Replacements in an antibody Fv against a bacterial DUF4160 domain-containing protein

The target was a DUF4160 domain-containing protein from bacteria: MHEISLFYGIRITMNWNEHNQLHFHVSYADYKATVLIQESRIDKGYIPNRQLKLVLAWCEIHRDELMQNWELSRQDKPLNCINPLI

The starting Fv, numbered sequentially along each chain: VH: EVQLVQSGAEVKKPGESLKISCKGSGYTFTLLGIGWVRQMPGKGLEWMGDIVPEDSDTTYSEKFKVQVTISADKSISTAYLQWSSLKASDTAMYYCARHNSAKETGSVPFFEYWGQGTLVTVSS VL: DIVMTQTPLSLSVTPGQPASISCRSSQSLVDDDGDNSLHWYLQKPGQSPQLLIYKASNRASGVPDRFSGSGSGTDFTLKISRVEAEDVGVYYCSQREQQLITFGQGTKVEIK

This is the structural model for those sequences.
């Protein structure tokens, strides 16, 4: 897992060699979830609703950068860090 | 010891308002979510919604989203379920339940402790 | 919403005999850590629900070891190795894989 952003205690990570769906991983405290990049919605797991709203807003703003990182991850290339939500 | 103590049974008429309570003790009230579950007479369990008291962050089942209001008062460790205008179809048992601690049992919340239930009867 | 389907809906068991309850979800309940977000509750007659099994296979504190949970993905099973009179009630499976909670319809277990 590679950390691509961190804001308000929310860690955004992405894995190399993931299959099937365009997603990123989110962690906050002891909570974990996956978020679908194109749909901007939770896929699996749970994040408290306040933090989930922040993640989904960040996803909307940075969708193109997330899609670029997904392509890099499929090629086993270094991922780009993405600006945090302010 | 963790306890969830709910307010007593209610007998109401259609159109009246109602606010029932769930007082949590034996843990840090603000840190763990409280959910509300409806059980109609002779029926199964239906999740209505949750609140995290720390910031009053609420999540509603789509079915109940416009029918009830979930709130909390941190100063008295109490969560609430509220109707502005009751219907006869609101006759049910209502449970509050506390989420698990994510550190102890994993990240996805489930209901570890349950209140005793509040019976609400709405009749003409 | 993820739909949870229990079978059977009712079960009459001779004391001392095994019982098995199935729960099927409309979507996979496997989370990012490989855990299944599937939980079992028992509601005894006249009582509040109580947690029996969390994350498919973990017994809650104080739950006898005659209760066991198994399964992964979409298909889950609760087993009672030898049913006792105190096991009478309605068993519910539940999930929270996404922000929403859903319950199965319940399985009523009775003693014959």
């Amino acid at each position: 897992m590679h950390e691509i952003s961190l804001f308000y205690g929310i860690r955004i990570t992405m894995n190399w060699n993931e299959h099937n769906q365009l997603h990123f991983h989110v962690s906050y405290a002891d909570y974990k979830a996956t978020v679908l990049i194109q749909e901007s919605r939770i896929d699996k797991g749970y994040i408290p609703n306040r933090q989930l709203k922040l993640v989904l807003a960040w996803c909307e703003i940075h969708r193109d950068e997330l899609m670029q990182n997904w392509e890099l991850s499929r090629q086993d290339k270094p991922l780009n860090c993405i600006n945090p939500l302010i | 010891e963790v306890q969830l103590v709910q307010s007593g049974a209610e007998v109401k008429k259609p159109g009246e308002s109602l606010k029932i309570s769930c007082k949590g003790s034996g843990y840090t009230f603000t840190l763990l979510g409280i959910g509300w579950v409806r059980q109609m007479p002779g029926k199964g369990l239906e999740w209505m919604g949750d609140i995290v008291p720390e910031d009053s962050d609420t999540t509603y089942s789509e079915k109940f989203k416009v029918q009830v209001t979930i709130s909390a008062d941190k100063s008295i460790s109490t969560a609430y379920l509220q109707w502005s205008s009751l219907k006869a179809s609101d006759t049910a048992m209502y449970y509050c339940a506390r989420h698990n601690s994510a550190k102890e049992t994993g990240s996805v919340p489930f209901f570890e402790y349950w209140g005793q239930g509040t019976l609400v009867t709405v009749s003409s | 919403d993820i739909v949870m389907t229990q079978t059977p809906l009712s079960l009459s068991v001779t004391p001392g005999q095994p019982a098995s309850i199935s729960c099927r979800s409309s979507q996979s309940l496997v989370d990012d850590d490989g855990d299944n977000s599937l939980h079992w509750y028992l509601q005894k007659p006249g009582q509040s629900p109580q947690l029996l099994i969390y994350k498919a296979s973990n017994r809650a504190s104080g739950v006898p070891d005659r209760f066991s949970g198994s399964g992964s993905g979409t298909d889950f099973t609760l087993k009672i190795s030898r049913v006792e009179a105190e096991d009478v009630g309605v068993y519910y499976c539940s999930q929270r894989e996404q922000q929403l909670i859903t319950f199965g319809q319940g399985t009523k277990v009775e003693i014959k």

All structures and effects were computed by structure prediction, and nothing was measured in a lab.

Step 1 made the replacement light Gln99Arg in CDR-L3. The starting design had no reliable placement on the target, so none of its residues had assignable contacts. The predicted effect was negative. The variant could not be placed either, leaving no structural explanation, and the start remained the current lead.

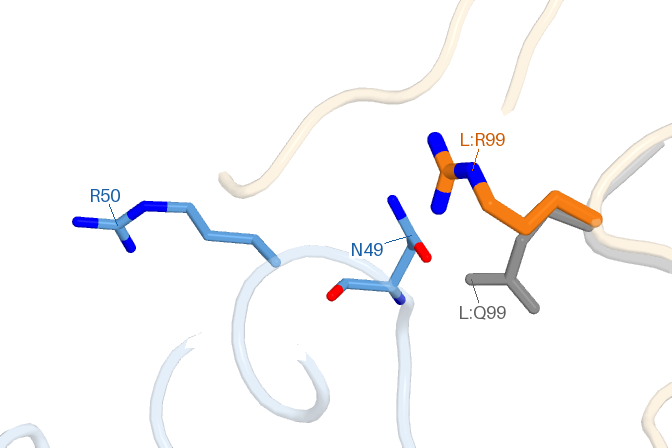
Light Gln99Arg near target Asn49 and Arg50, with the old binder laid onto the new pose, the old side chain gray, the new one orange and target residues blue. Here and below, any dashes link polar atoms that lie close in one sampled model; the description keeps to bonds found in a majority of the models.

Step 2 tried heavy Asp57Glu + heavy Thr58Ser in CDR-H2, whose original partners were likewise unknown. Computed binding stayed about level, and the pair was not kept. A pose did emerge: heavy Glu57 hydrogen-bonded to target Asn49, lay against Arg50 and formed a salt bridge with Lys53, while the heavy Ser58 backbone bonded to target Asn49. An acid seemed to suit this basic helix, though without a net gain.

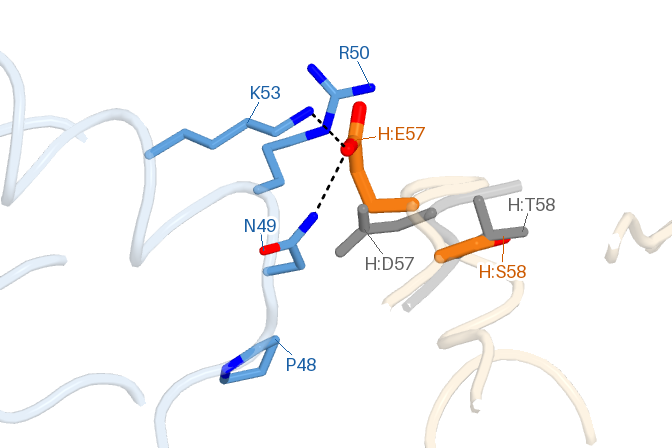
Heavy Asp57Glu + heavy Thr58Ser with target Pro48, Asn49, Arg50 and Lys53.

Step 3 combined heavy Asp57Asn + light Arg96Ser, removing charges from CDR-H2 and CDR-L3, again with no prior contacts to go on. Predicted binding was weaker. The variant's placement was too uncertain to suggest why, and both replacements were dropped.

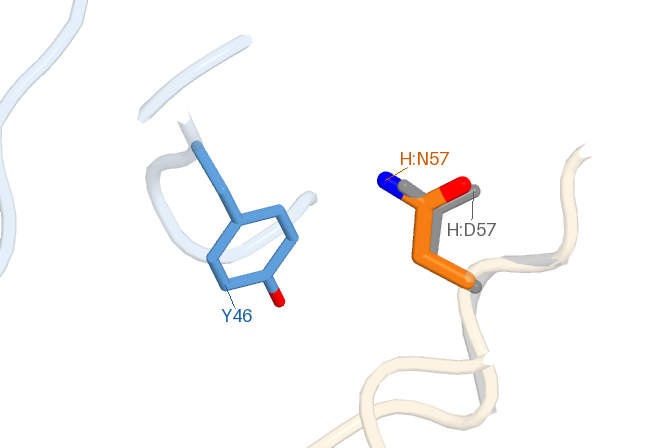
Heavy Asp57Asn near target Tyr46, with the old binder laid onto the new pose.

Step 4 introduced light Val30Asp + light Asp32Tyr at CDR-L1 positions with no defined partners. The pair was predicted to stabilize the complex and became part of the current lead. The light Asp30 backbone hydrogen-bonded to target Lys44, and light Tyr32 rested against target His23, His25 and Thr34. The aromatic ring may have offered a broader packing surface than aspartate, although neither replacement was tested alone.

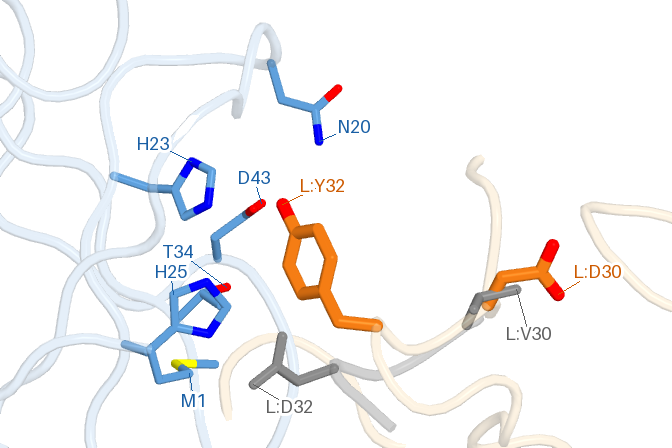
Light Val30Asp + light Asp32Tyr with target Met1, Asn20, His23, His25, Thr34 and Asp43.

Step 5 tested heavy Pro109Val + light Gln98Trp. The CDR-H3 proline had leaned on target Tyr46, and the CDR-L3 glutamine on target Ile42 and Asp43. Computed binding went down, and the current lead stood. The pose became uncertain, perhaps because the heavy loop needed proline's rigidity or because tryptophan was too bulky for its site.

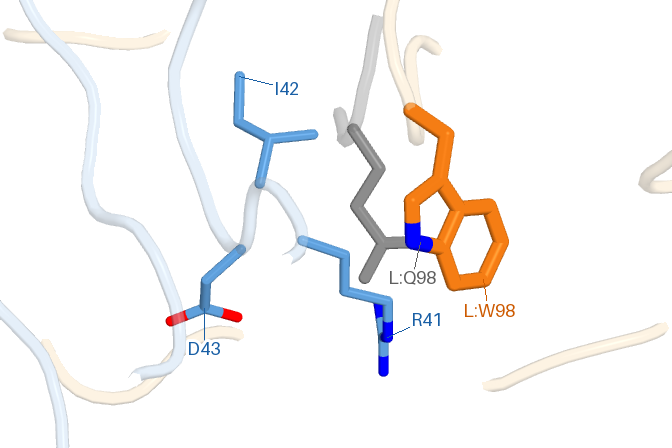
Light Gln98Trp beside target Arg41, Ile42 and Asp43.

Step 6 was heavy Ala102Lys in CDR-H3, where alanine had touched target Tyr31. The predicted effect was about neutral, so alanine stayed. Lysine only grazed target Asp30, and heavy Asp57 lost a hydrogen bond to target Asn49. A positive charge near that target acid apparently offered little.

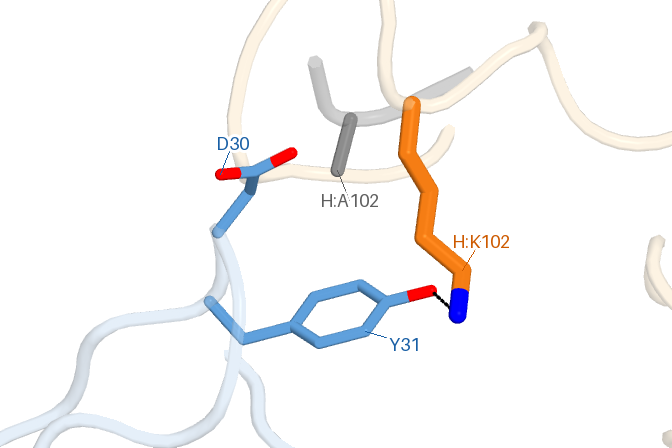
Heavy Ala102Lys beside target Asp30 and Tyr31.

Step 7 paired light Tyr32Ser + light Glu97Leu. The tyrosine had covered target His23, His25 and Thr34, and the CDR-L3 glutamate had hydrogen-bonded to the target Gly45 backbone. The pair was computed to be unfavorable and was discarded. No dependable pose remained. Loss of the ring's packing was a plausible cause, but could not be separated from the second replacement.

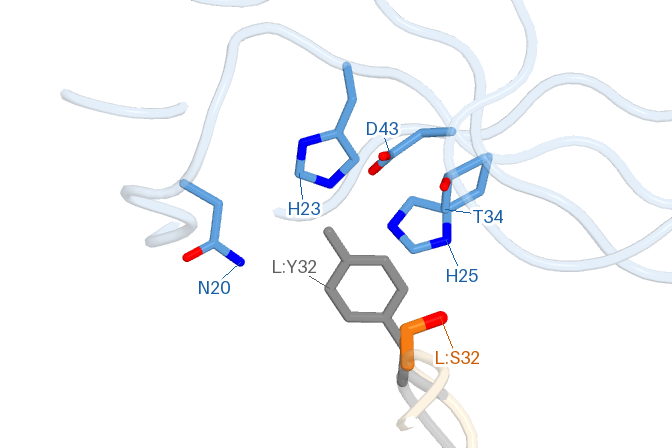
Light Tyr32Ser, laid onto the earlier design's pose, with target Asn20, His23, His25, Thr34 and Asp43.

Step 8 returned to the alanine against target Tyr31 with heavy Ala102Tyr. This was predicted to destabilize the complex, and alanine again stayed. The Fv could no longer be placed with confidence. Since lysine had been tolerated, the site may have allowed a flexible chain to bend away while lacking room for a rigid ring.

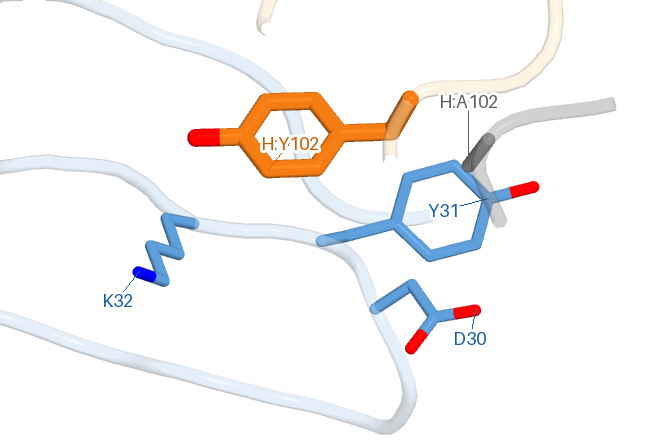
Heavy Ala102Tyr with target Asp30, Tyr31 and Lys32.

Step 9 made light Ser28Asp + light Tyr32Leu in CDR-L1. The serine backbone had bonded to target Lys44, and the tyrosine had met target His23, His25 and Thr34. Predicted binding was essentially unchanged, and neither was kept. Light Asp28 found no lasting partner, while light Leu32 settled against target Lys32, Ala33, Lys44 and Gly45. Light Asp31 took over the bond to the target Gly45 backbone from light Glu97. A sizeable aliphatic side chain thus seemed able to stand in for the ring.

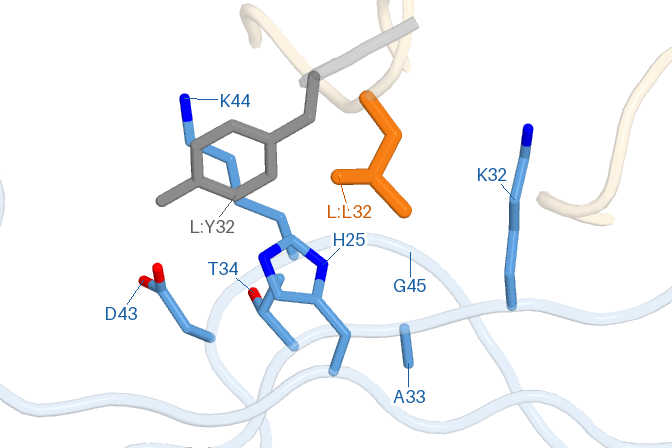
Light Tyr32Leu with target His25, Lys32, Ala33, Thr34, Asp43, Lys44 and Gly45.

Step 10 tried heavy Gly33Pro + light Glu97Ile. The CDR-H1 glycine had no consistent contact, and the glutamate had bonded to the target Gly45 backbone. Computed binding went up, and both joined the current lead. Heavy Pro33 only brushed target Tyr31, as light Ile97 did target Asp43. Elsewhere, hydrogen bonds formed from heavy Ser107 to the target Lys32 backbone, light Asp31 to the target Gly45 backbone, and light Tyr32 to target His25. Heavy Val108 left target Gly45, and light Ser28 and Asp30 lost their backbone bonds to target Lys44. The benefit was probably indirect, through loop rearrangement, and could not be assigned to either replacement.

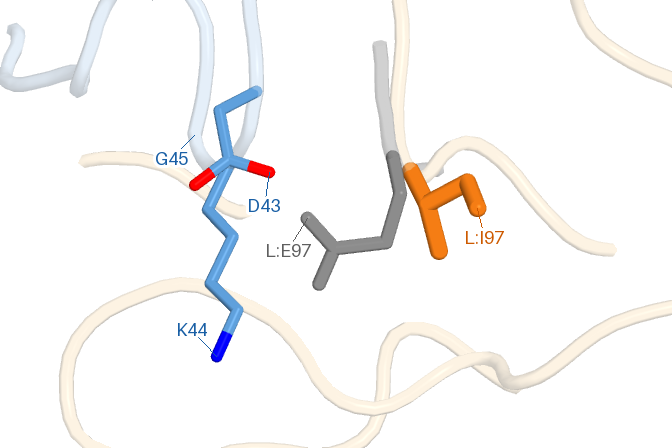
Light Glu97Ile beside target Asp43, Lys44 and Gly45.

Step 11 combined heavy Ala102Asp + light Asp31Gly. The alanine had sat against target Asp30 and Tyr31, and the CDR-L1 aspartate had bonded to the target Gly45 backbone. The predicted effect was negative, so the current lead held. Heavy Asp102 made no stable contact, and light Gly31 scarcely reached target Lys44. Light Ile97 and Gln98 gained bonds to the target backbone, but heavy Ser107 lost its bond to target Lys32 and light Tyr32 left target Lys44 and Gly45. Repulsion from target Asp30, loss of the light Asp31 bond, or both could have been responsible.

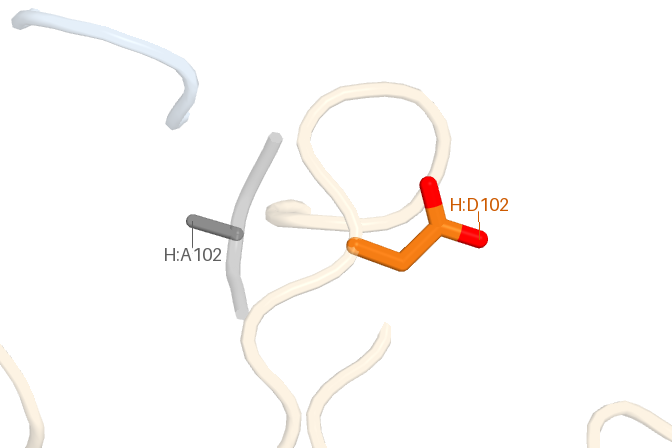
Heavy Ala102Asp, with the old binder laid onto the new pose and no target residue close enough to draw.

Step 12 introduced heavy Asp57Gln + light Tyr32Gln. The aspartate had lain against target Asn49 and Arg50 and bonded to their backbones. The tyrosine had bonded to target His25 and covered target Lys32, Ala33, Thr34, Lys44 and Gly45. Predicted binding was weaker, and the pair was set aside. In a shifted pose, heavy Gln57 met target Pro48, Arg50 and Gln51, and light Gln32 met target Asn20, Gln21 and His23. Both formed hydrogen bonds and new packing appeared elsewhere, but heavy Thr58, Ala102 and Ser107 lost contacts. The new arrangement apparently did not make up for the old one.

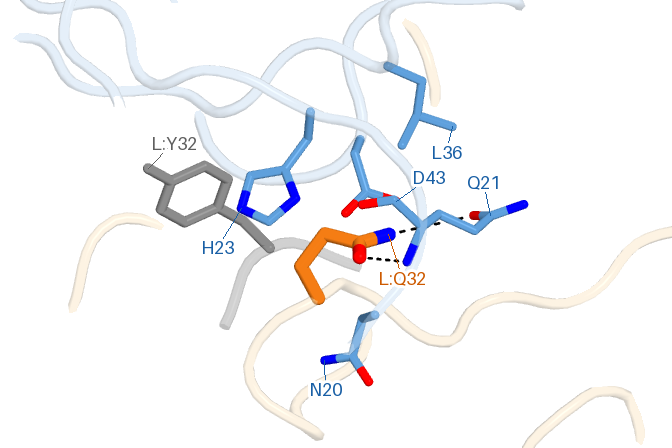
Light Tyr32Gln with target Asn20, Gln21, His23, Leu36 and Asp43, the old binder laid onto the new pose.

Step 13 was heavy Val52Met in CDR-H2, where valine had only just reached target Pro48. The replacement was computed to be favorable and entered the current lead. Methionine lay against that proline, its longer nonpolar chain probably closing a gap. Heavy Asp57 also gained a salt bridge with target Lys53 while losing its bond to the target Asn49 backbone.

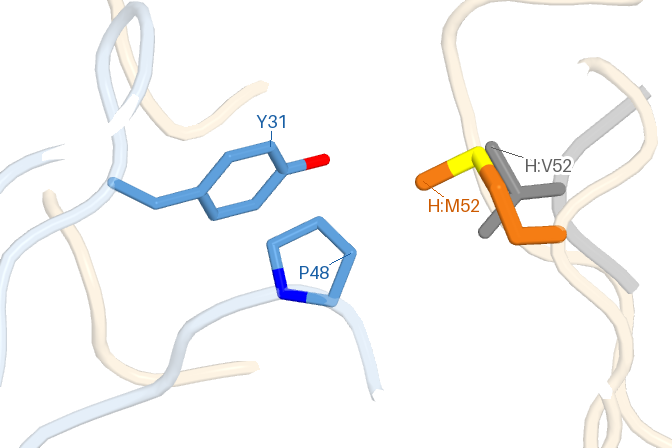
Heavy Val52Met with target Tyr31 and Pro48.

Step 14 tested heavy Leu31Val + heavy Asp55Ser. The CDR-H1 leucine had skimmed target Tyr31, and the CDR-H2 aspartate had rested on target Arg50. Computed binding went down, and neither was carried forward. The new residues kept the same contacts, which therefore did not explain the result. Removing a negative charge beside the arginine may have mattered.

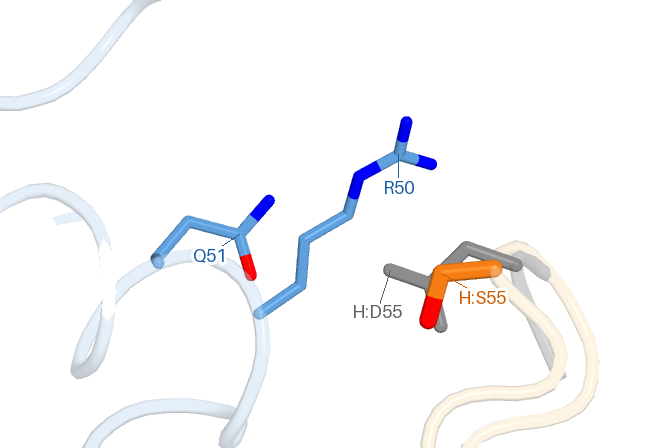
Heavy Asp55Ser beside target Arg50 and Gln51.

Step 15 made light Asp31Ala, at the side chain bonded to the target Gly45 backbone. The predicted effect was strongly negative, and aspartate stayed. Alanine made only a glancing contact with target Lys44. Light Tyr32 gained packing against target His25, but heavy Ser107 lost its hold on target Lys32 and its backbone pairing with target Tyr46. The aspartate's bond seemed to help position the Fv well beyond its own loop.

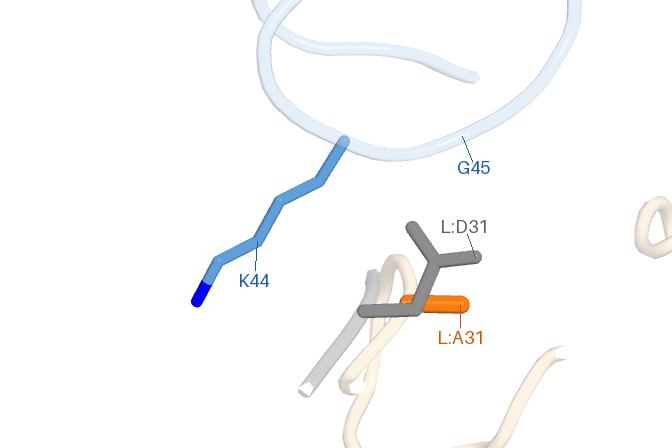
Light Asp31Ala beside target Lys44 and Gly45.

The best design overall carried heavy Gly33Pro + heavy Val52Met + light Val30Asp + light Asp32Tyr + light Glu97Ile. Its predicted binding was far stronger than the start's, with moderate confidence in the modelled interface.

Its sequence was: VH: EVQLVQSGAEVKKPGESLKISCKGSGYTFTLLPIGWVRQMPGKGLEWMGDIMPEDSDTTYSEKFKVQVTISADKSISTAYLQWSSLKASDTAMYYCARHNSAKETGSVPFFEYWGQGTLVTVSS VL: DIVMTQTPLSLSVTPGQPASISCRSSQSLDDYDGDNSLHWYLQKPGQSPQLLIYKASNRASGVPDRFSGSGSGTDFTLKISRVEAEDVGVYYCSQRIQQLITFGQGTKVEIK

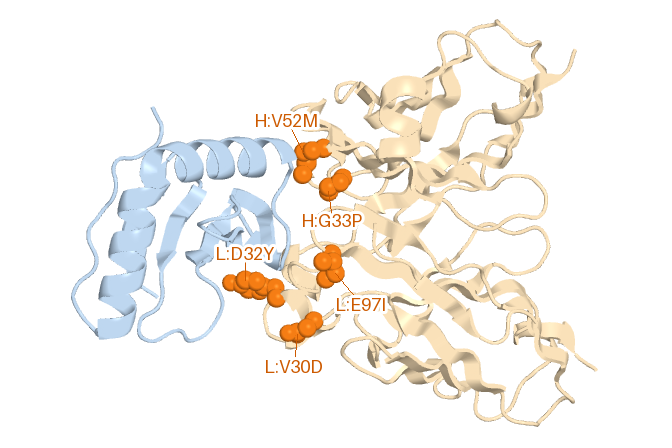
The whole final complex, with the target pale blue, the binder pale orange and side chains that differ from the start as orange spheres.

Around the target's Lys32 to Thr34 strand and Lys44 to Gly45, the predictions favored an aspartate at light 31 to bond to the backbone and a large packing side chain at light 32, tyrosine or possibly leucine. Light Asp30 added a salt bridge with target Lys44. Toward the target helix, they favored a long nonpolar residue at heavy 52 against target Pro48, and probably acids at heavy 55 and 57 facing target Arg50 and Lys53. Between these patches, heavy Ser107 bonded to the target backbone, while heavy Pro109 and light Arg96 and Gln99 surrounded target Tyr46. Heavy Pro33 and light Ile97 were favored as a pair despite little direct contact.

The clearest things to avoid were losing the light Asp31 side chain and placing an aromatic ring at heavy 102, where alanine sufficed. On the less certain evidence of paired replacements, the predictions also disfavored serine or glutamine at light 32, an acid at heavy 102, neutralizing the CDR-H2 acids at 55 and 57, and valine at heavy 109 together with tryptophan at light 98.